User: The target is a bacterial STAS domain-containing protein: MTLRIERISGKGKTRIRLSGEFRSEQVDQVKTEIECGGPRVALDLEEVDLVDVEGIHFLNACKAEGIPILHCSPYIREWMLREQGRPQARTNKRKKGQGSLGE

The starting antibody Fv, numbered sequentially along each chain, is: VH: QVQLVQSGAEVKKPGASVKVSCKASGYGSLLWNIHWVRQAPGQGLEWMGYIKLYSGNTKYAQNFQDRVTMTRDTSISTAYMELSRLRSDDTAVYYCARTRQSSRTSGYFAYWGQGTTVTVSS VL: DIVMSQSPSSLSASVGDRVTITCKSSQSLLNSNFNLNLLAWYQQKPGKSPKLLIYWASTLESGVPDRFSGSGSGTDFTLTISSLQPEDFATYYCQQYYSGYTFGQGTKLEIK

Model: All the structures and binding effects discussed here are predictions, and none is a measurement.

User: What happens with heavy S29->R, L31->E and Y50->R?

Model: This candidate ranks lower than the starting design, which remains the current lead. The mutations put opposite charges into CDR-H1, one at the cost of a hydrophobic leucine, and replace an aromatic ring in CDR-H2 with a positive charge. Neither design has a reliable placement on the target, so contacts cannot explain the drop.

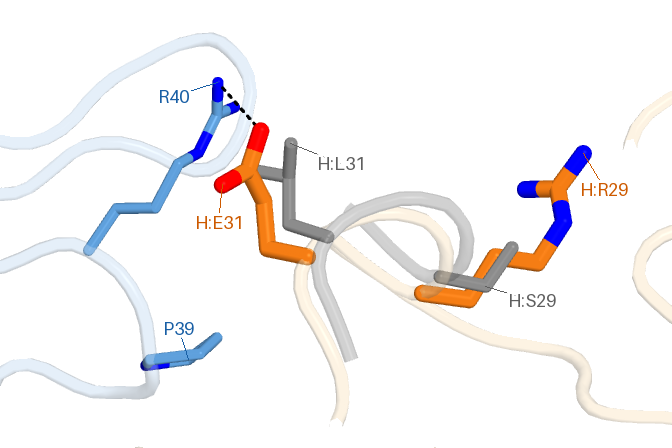
Heavy L31->E and S29->R near target P39 and R40, with the old binder laid onto the new pose, old side chains gray, new ones orange and target residues blue. Each close-up shows one of several predicted models, with close polar atoms joined by dashes; the discussion ignores those that don't recur across predictions.

User: How does heavy K59->R fare?

Model: Predicted affinity is about the same, and the mutation is not kept. This CDR-H2 swap preserves a long, positively charged side chain, and the binding mode is uncertain with either residue.

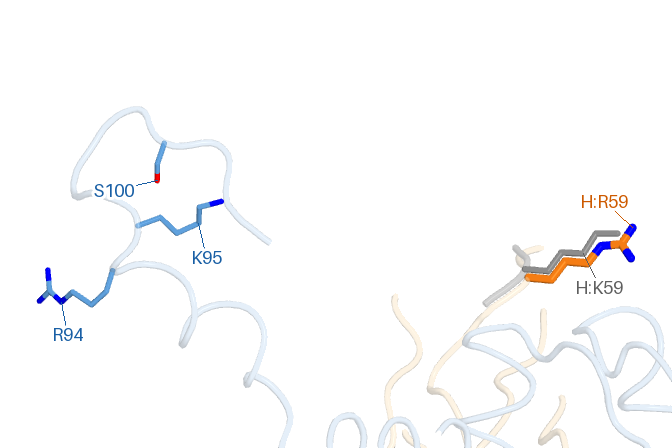
Heavy K59->R with target R94, K95 and S100.

User: What about heavy Y50->R and Y54->F with light S99->A?

Model: The candidate is predicted to bind worse and is set aside. In CDR-H2, one tyrosine becomes a charged residue and another loses its hydroxyl, as does the serine in CDR-L3. With no dependable pose before or after, the cause is unclear.

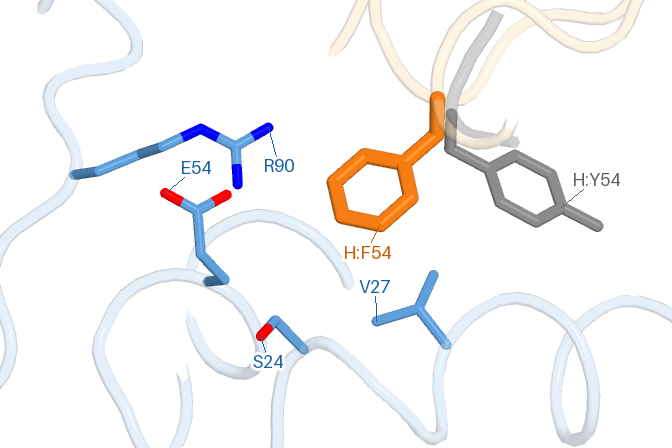
Heavy Y54->F near target S24, V27, E54 and R90, with the old binder laid onto the new pose.

User: And heavy S102->R?

Model: Predicted affinity falls, so the starting design stays. A small polar residue in CDR-H3 becomes long and positive, but the complex is still too uncertain to show why that hurts.

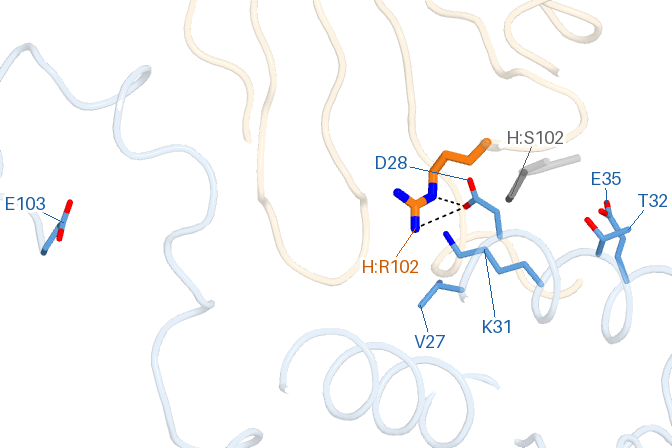
Heavy S102->R with target D28, K31, T32 and E35.

User: What does heavy G28->R do?

Model: It is predicted to bind far better and becomes the current lead. With glycine at this CDR-H1 position, the antibody has no reliable placement; with arginine, it adopts a defined one. Heavy R28 hydrogen-bonds to the backbone of target G38, in a loop, and lies against target E65 and I67. Arginine offers a long stem for packing and a tip that donates hydrogen bonds, whereas glycine has no side chain. That combination plausibly anchors CDR-H1 between the target's helix and loops.

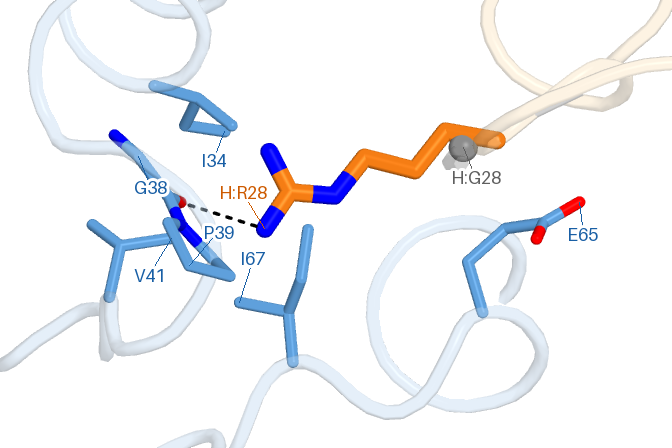
Heavy G28->R with target I34, G38, P39, E65 and I67.

User: How about heavy T58->A?

Model: It ranks about level with the current lead and is not adopted. Neither threonine nor alanine at this CDR-H2 position keeps up a contact with the target, which fits the neutral result, although the pose does move.

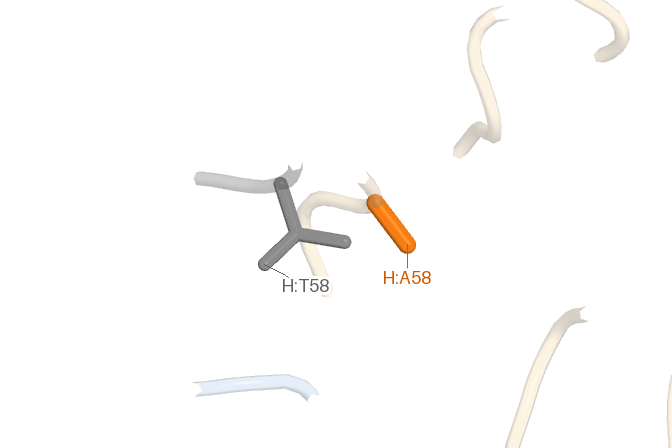
Heavy T58->A, with no target residue close enough to draw.

User: What comes of heavy W32->Y and R104->S with light L36->K?

Model: Predicted affinity rises, and all three mutations join heavy R28 in the current lead. In CDR-H1, heavy W32 only grazes target K31, whereas the tyrosine rests against target E35 and hydrogen-bonds to it. A phenolic hydroxyl is a good partner for a carboxylate. Nearby, heavy Y27 gains a hydrogen bond to the backbone of target G38, and heavy R28 now packs against target I34 and bonds to its backbone.

Heavy position 104 in CDR-H3 and light position 36 in CDR-L1 have no lasting contact before or after. The tyrosine is therefore the most visible explanation, but its contribution cannot be separated from theirs.

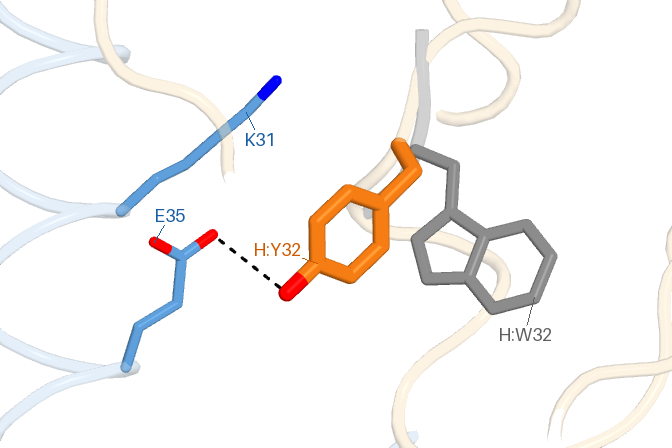
Heavy W32->Y with target K31 and E35.

User: What is the effect of heavy S29->Y?

Model: This is expected to be a weaker binder, so serine stays. Both residues hydrogen-bond to target E65 through their own backbone, and the ring adds no new contact. Meanwhile the pose changes: heavy Y27 loses its bond to the backbone of target G38, heavy R28 loses its bond to that of target I34, and heavy Y32 stops packing against target E35. Accommodating the bulky ring may unsettle the rest of CDR-H1.

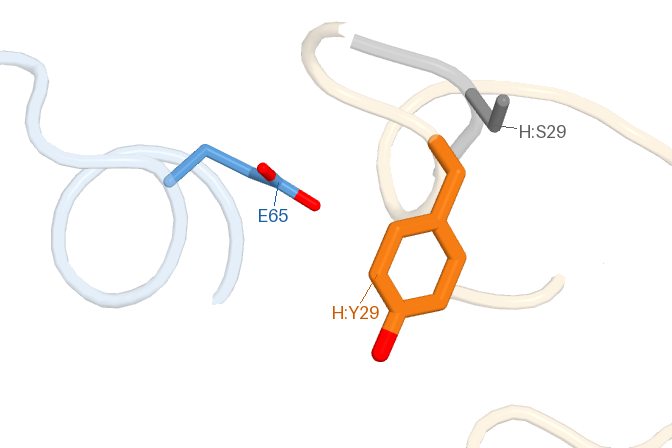
Heavy S29->Y with target E65.

User: And heavy Y27->K, S29->E and S55->K together?

Model: Predicted affinity falls sharply, and the current lead stands. Beforehand, heavy Y27 bonds to the backbone of target G38, the heavy S29 backbone bonds to target E65, and heavy S55 in CDR-H2 sits against target E54 and H57. Afterward, the antibody cannot be placed with confidence. A glutamate beside target E65 could be repelled, and lysine may be too long for the spot heavy S55 occupies, but neither effect is isolated.

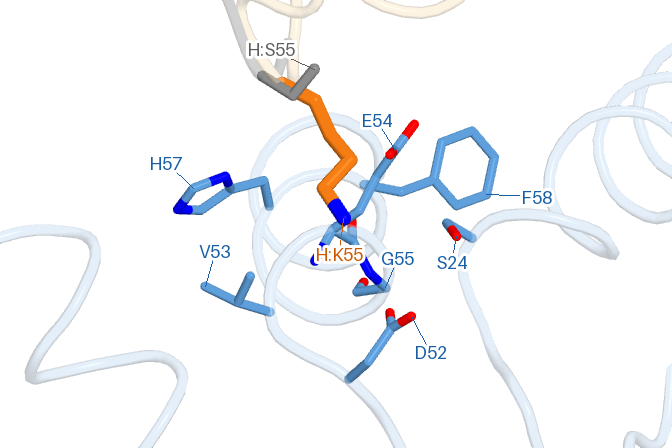
Heavy S55->K near target D52, E54, H57 and F58, with the candidate laid onto the earlier pose.

User: How do heavy L31->W, Y54->R and Q101->R fare?

Model: The candidate ranks far lower and is discarded. In the current lead, heavy L31 nestles against target F58, A61 and C62 while its backbone bonds to target K31. Heavy Y54 spans two helices, touching target V27, K31, E54, H57 and F58 and hydrogen-bonding to target E54. Heavy Q101 in CDR-H3 just brushes target E35.

No trustworthy pose remains after the mutations. Tryptophan may overfill the leucine's hydrophobic site, and arginine may be a poor substitute for a well-enclosed ring, though the blame cannot be divided.

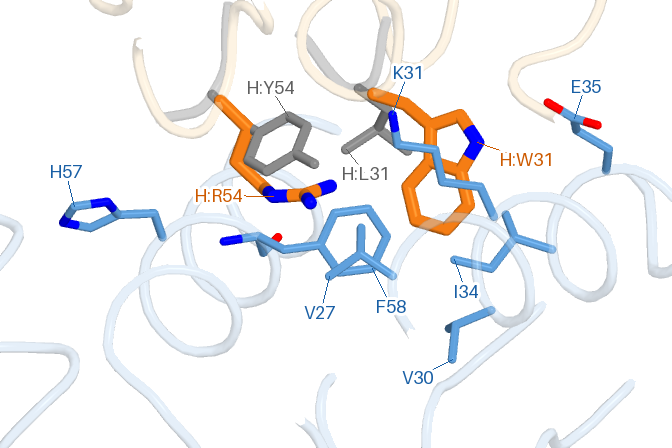
Heavy L31->W and Y54->R near target V27, K31, I34, H57 and F58, with the candidate laid onto the earlier pose.

User: What about heavy S29->Y, L30->Y and Y54->T?

Model: It is predicted to bind far worse, and nothing is carried forward. In the current lead, the backbones of heavy S29 and L30 bond to target E65, and the leucine also leans on that residue. The candidate has no dependable pose. Heavy S29->Y alone does less damage, which suggests that the other mutations add to the loss. Another ring could crowd CDR-H1, and threonine is probably too short to bridge the helices as heavy Y54 does.

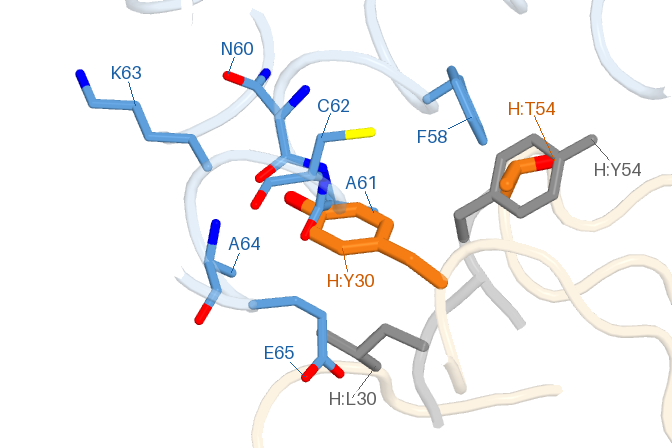
Heavy Y54->T and L30->Y near target F58, A61, C62, A64 and E65, with the candidate laid onto the earlier pose.

User: What happens with heavy Y27->G, R28->K and S29->N?

Model: Predicted affinity falls, leaving the current lead in place. The pose moves, and heavy G27 only skims target E65, where the tyrosine bonds to the backbone of target G38. Heavy N29 preserves the backbone bond to target E65. Heavy K28 still lies against target E65 and I67, but lacks arginine's packing with target I34 and its hydrogen bonds to target I34, G38 and E65. This suggests that positive charge alone does not replace arginine's branched tip, although the neighboring mutations, including a flexible glycine, may also matter.

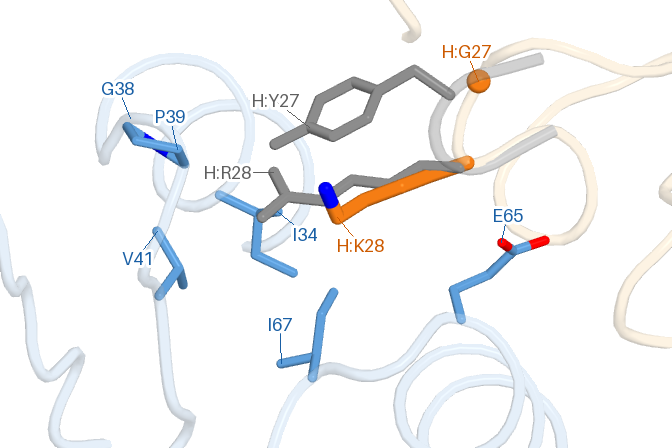
Heavy R28->K and Y27->G with target I34, G38, P39, E65 and I67.

User: And heavy S102->A with light F34->K and L38->F?

Model: This candidate is expected to be a stronger binder, and all three mutations enter the current lead. Heavy S102 touches target K31 and bonds to target E35 through both side chain and backbone. Alanine gives up the hydroxyl's bond, retains the rest and adds a backbone bond to target K31. Heavy Y54 also gains a bond to target K31, and heavy S104 now bonds to target D28 through its backbone and side chain. In exchange, heavy Y27 loses its bond to target G38, and heavy R28 lets go of target I34.

CDR-H3 seems to sit more favorably along the helix. The light mutations, both in CDR-L1, involve no persistent contact before or after, but an indirect contribution remains possible.

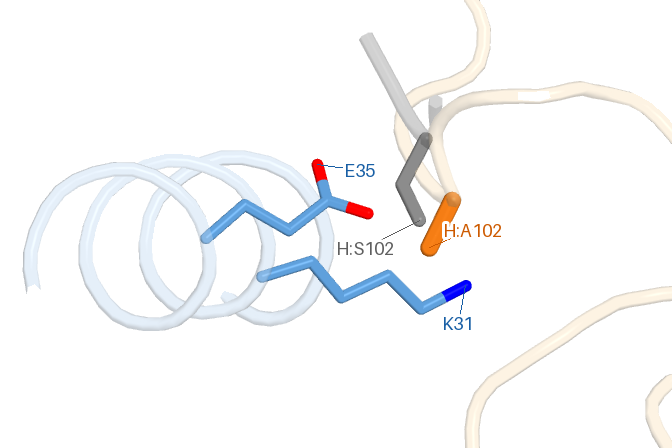
Heavy S102->A near target K31 and E35, with the old binder laid onto the new pose.

User: What does heavy S29->V do?

Model: Predicted affinity holds roughly steady, and serine is retained. Valine makes the same backbone bond to target E65. Heavy R28 trades its backbone bond to target E65 for a bond to the backbone of target P39, heavy Y27 comes away from that proline, and heavy Y54 loses its bond to target K31. Since heavy position 29 works through its main chain, it seems able to accept a compact valine more easily than a tyrosine.

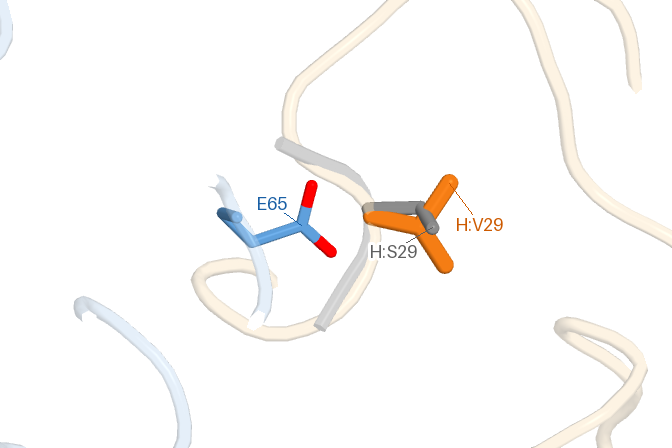
Heavy S29->V with target E65.

User: How does light T59->S fare?

Model: The ranking is essentially unchanged, so the current lead stays. The mutation removes a methyl group in CDR-L2, where neither residue consistently engages the target.

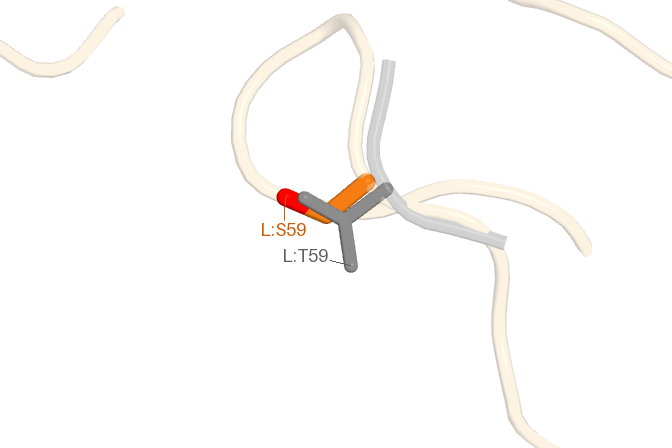
Light T59->S, with no target residue near enough to show.

User: What about heavy T58->A, T99->A and Q101->T?

Model: The candidate is predicted to bind about as well and is not taken up. Heavy positions 58 in CDR-H2 and 99 in CDR-H3 have no stable contact with either side chain. Heavy Q101 rests against target E35, which the shorter threonine hardly reaches, so that packing appears to count for little.

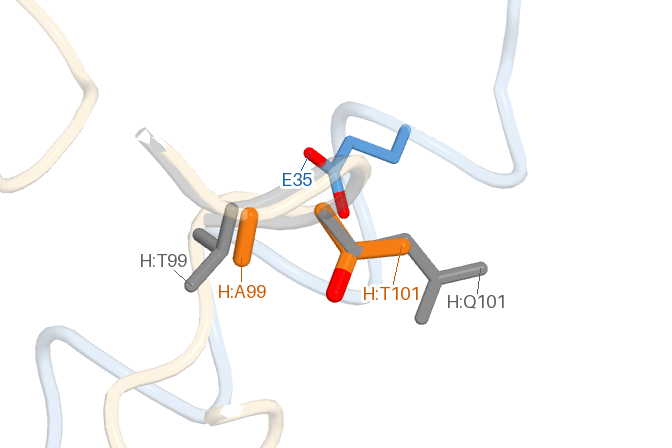
Heavy Q101->T and T99->A with target E35.

User: And light E61->D?

Model: It ranks about the same, and glutamate stays. This CDR-L2 mutation shortens the side chain while keeping its negative charge, and neither version has a lasting contact with the target. Heavy S103 picks up a hydrogen bond to target D28, with no clear predicted benefit.

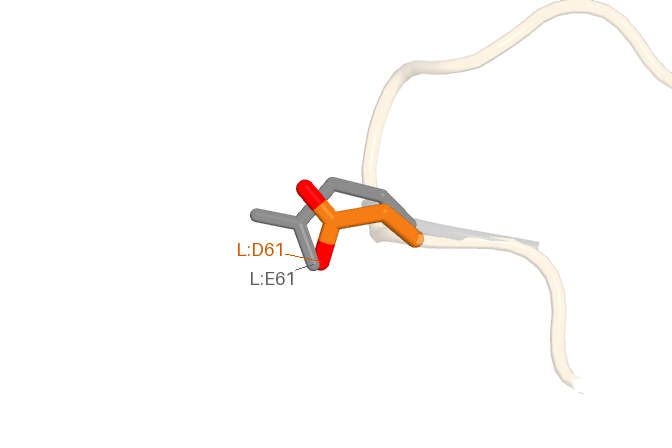
Light E61->D, with no target residue close enough to draw.

User: Which design is best overall?

Model: It is the current lead, carrying heavy G28->R, W32->Y, S102->A and R104->S with light F34->K, L36->K and L38->F. It is predicted to bind far better than the starting design, and its interface is modelled with confidence.

Its sequence is: VH: QVQLVQSGAEVKKPGASVKVSCKASGYRSLLYNIHWVRQAPGQGLEWMGYIKLYSGNTKYAQNFQDRVTMTRDTSISTAYMELSRLRSDDTAVYYCARTRQASSTSGYFAYWGQGTTVTVSS VL: DIVMSQSPSSLSASVGDRVTITCKSSQSLLNSNKNKNFLAWYQQKPGKSPKLLIYWASTLESGVPDRFSGSGSGTDFTLTISSLQPEDFATYYCQQYYSGYTFGQGTKLEIK

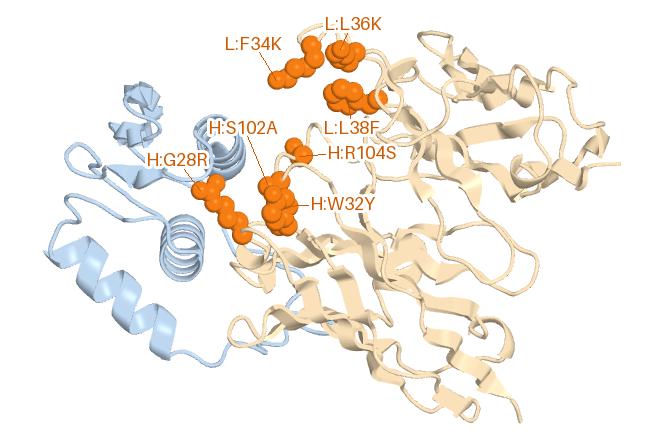
The whole final complex, with the target pale blue, the binder pale orange and side chains that differ from the start as orange spheres.

User: What does this target want from a binder?

Model: The predictions favor heavy chain loops laid across two target helices and the adjoining loops. The clearest preference is arginine at heavy 28, reaching the backbone of target G38 and packing against target E65 and I67. The main chain of heavy 28 to 30 holds target E65, leucine at heavy 31 covers the hydrophobic patch of target F58, A61 and C62, and tyrosine at heavy 32 bonds to target E35.

In CDR-H2, the favored design has tyrosine at heavy 54 bridging the helices and a small serine at heavy 55 against target H57. Heavy K52 forms a salt bridge and heavy N57 a hydrogen bond with target E54, though no candidate tests either. In CDR-H3, small residues such as heavy A102 and S104 appear to let the backbone bond to target D28, K31 and E35.

The predictions argue against a bulky ring at heavy 29. Less certainly, because the evidence comes from combined mutations, they disfavor lysine at heavy 28 or 55, large aromatics at heavy 30 or 31, and arginine or threonine at heavy 54. Conservative swaps away from the interface leave predicted affinity about where it is.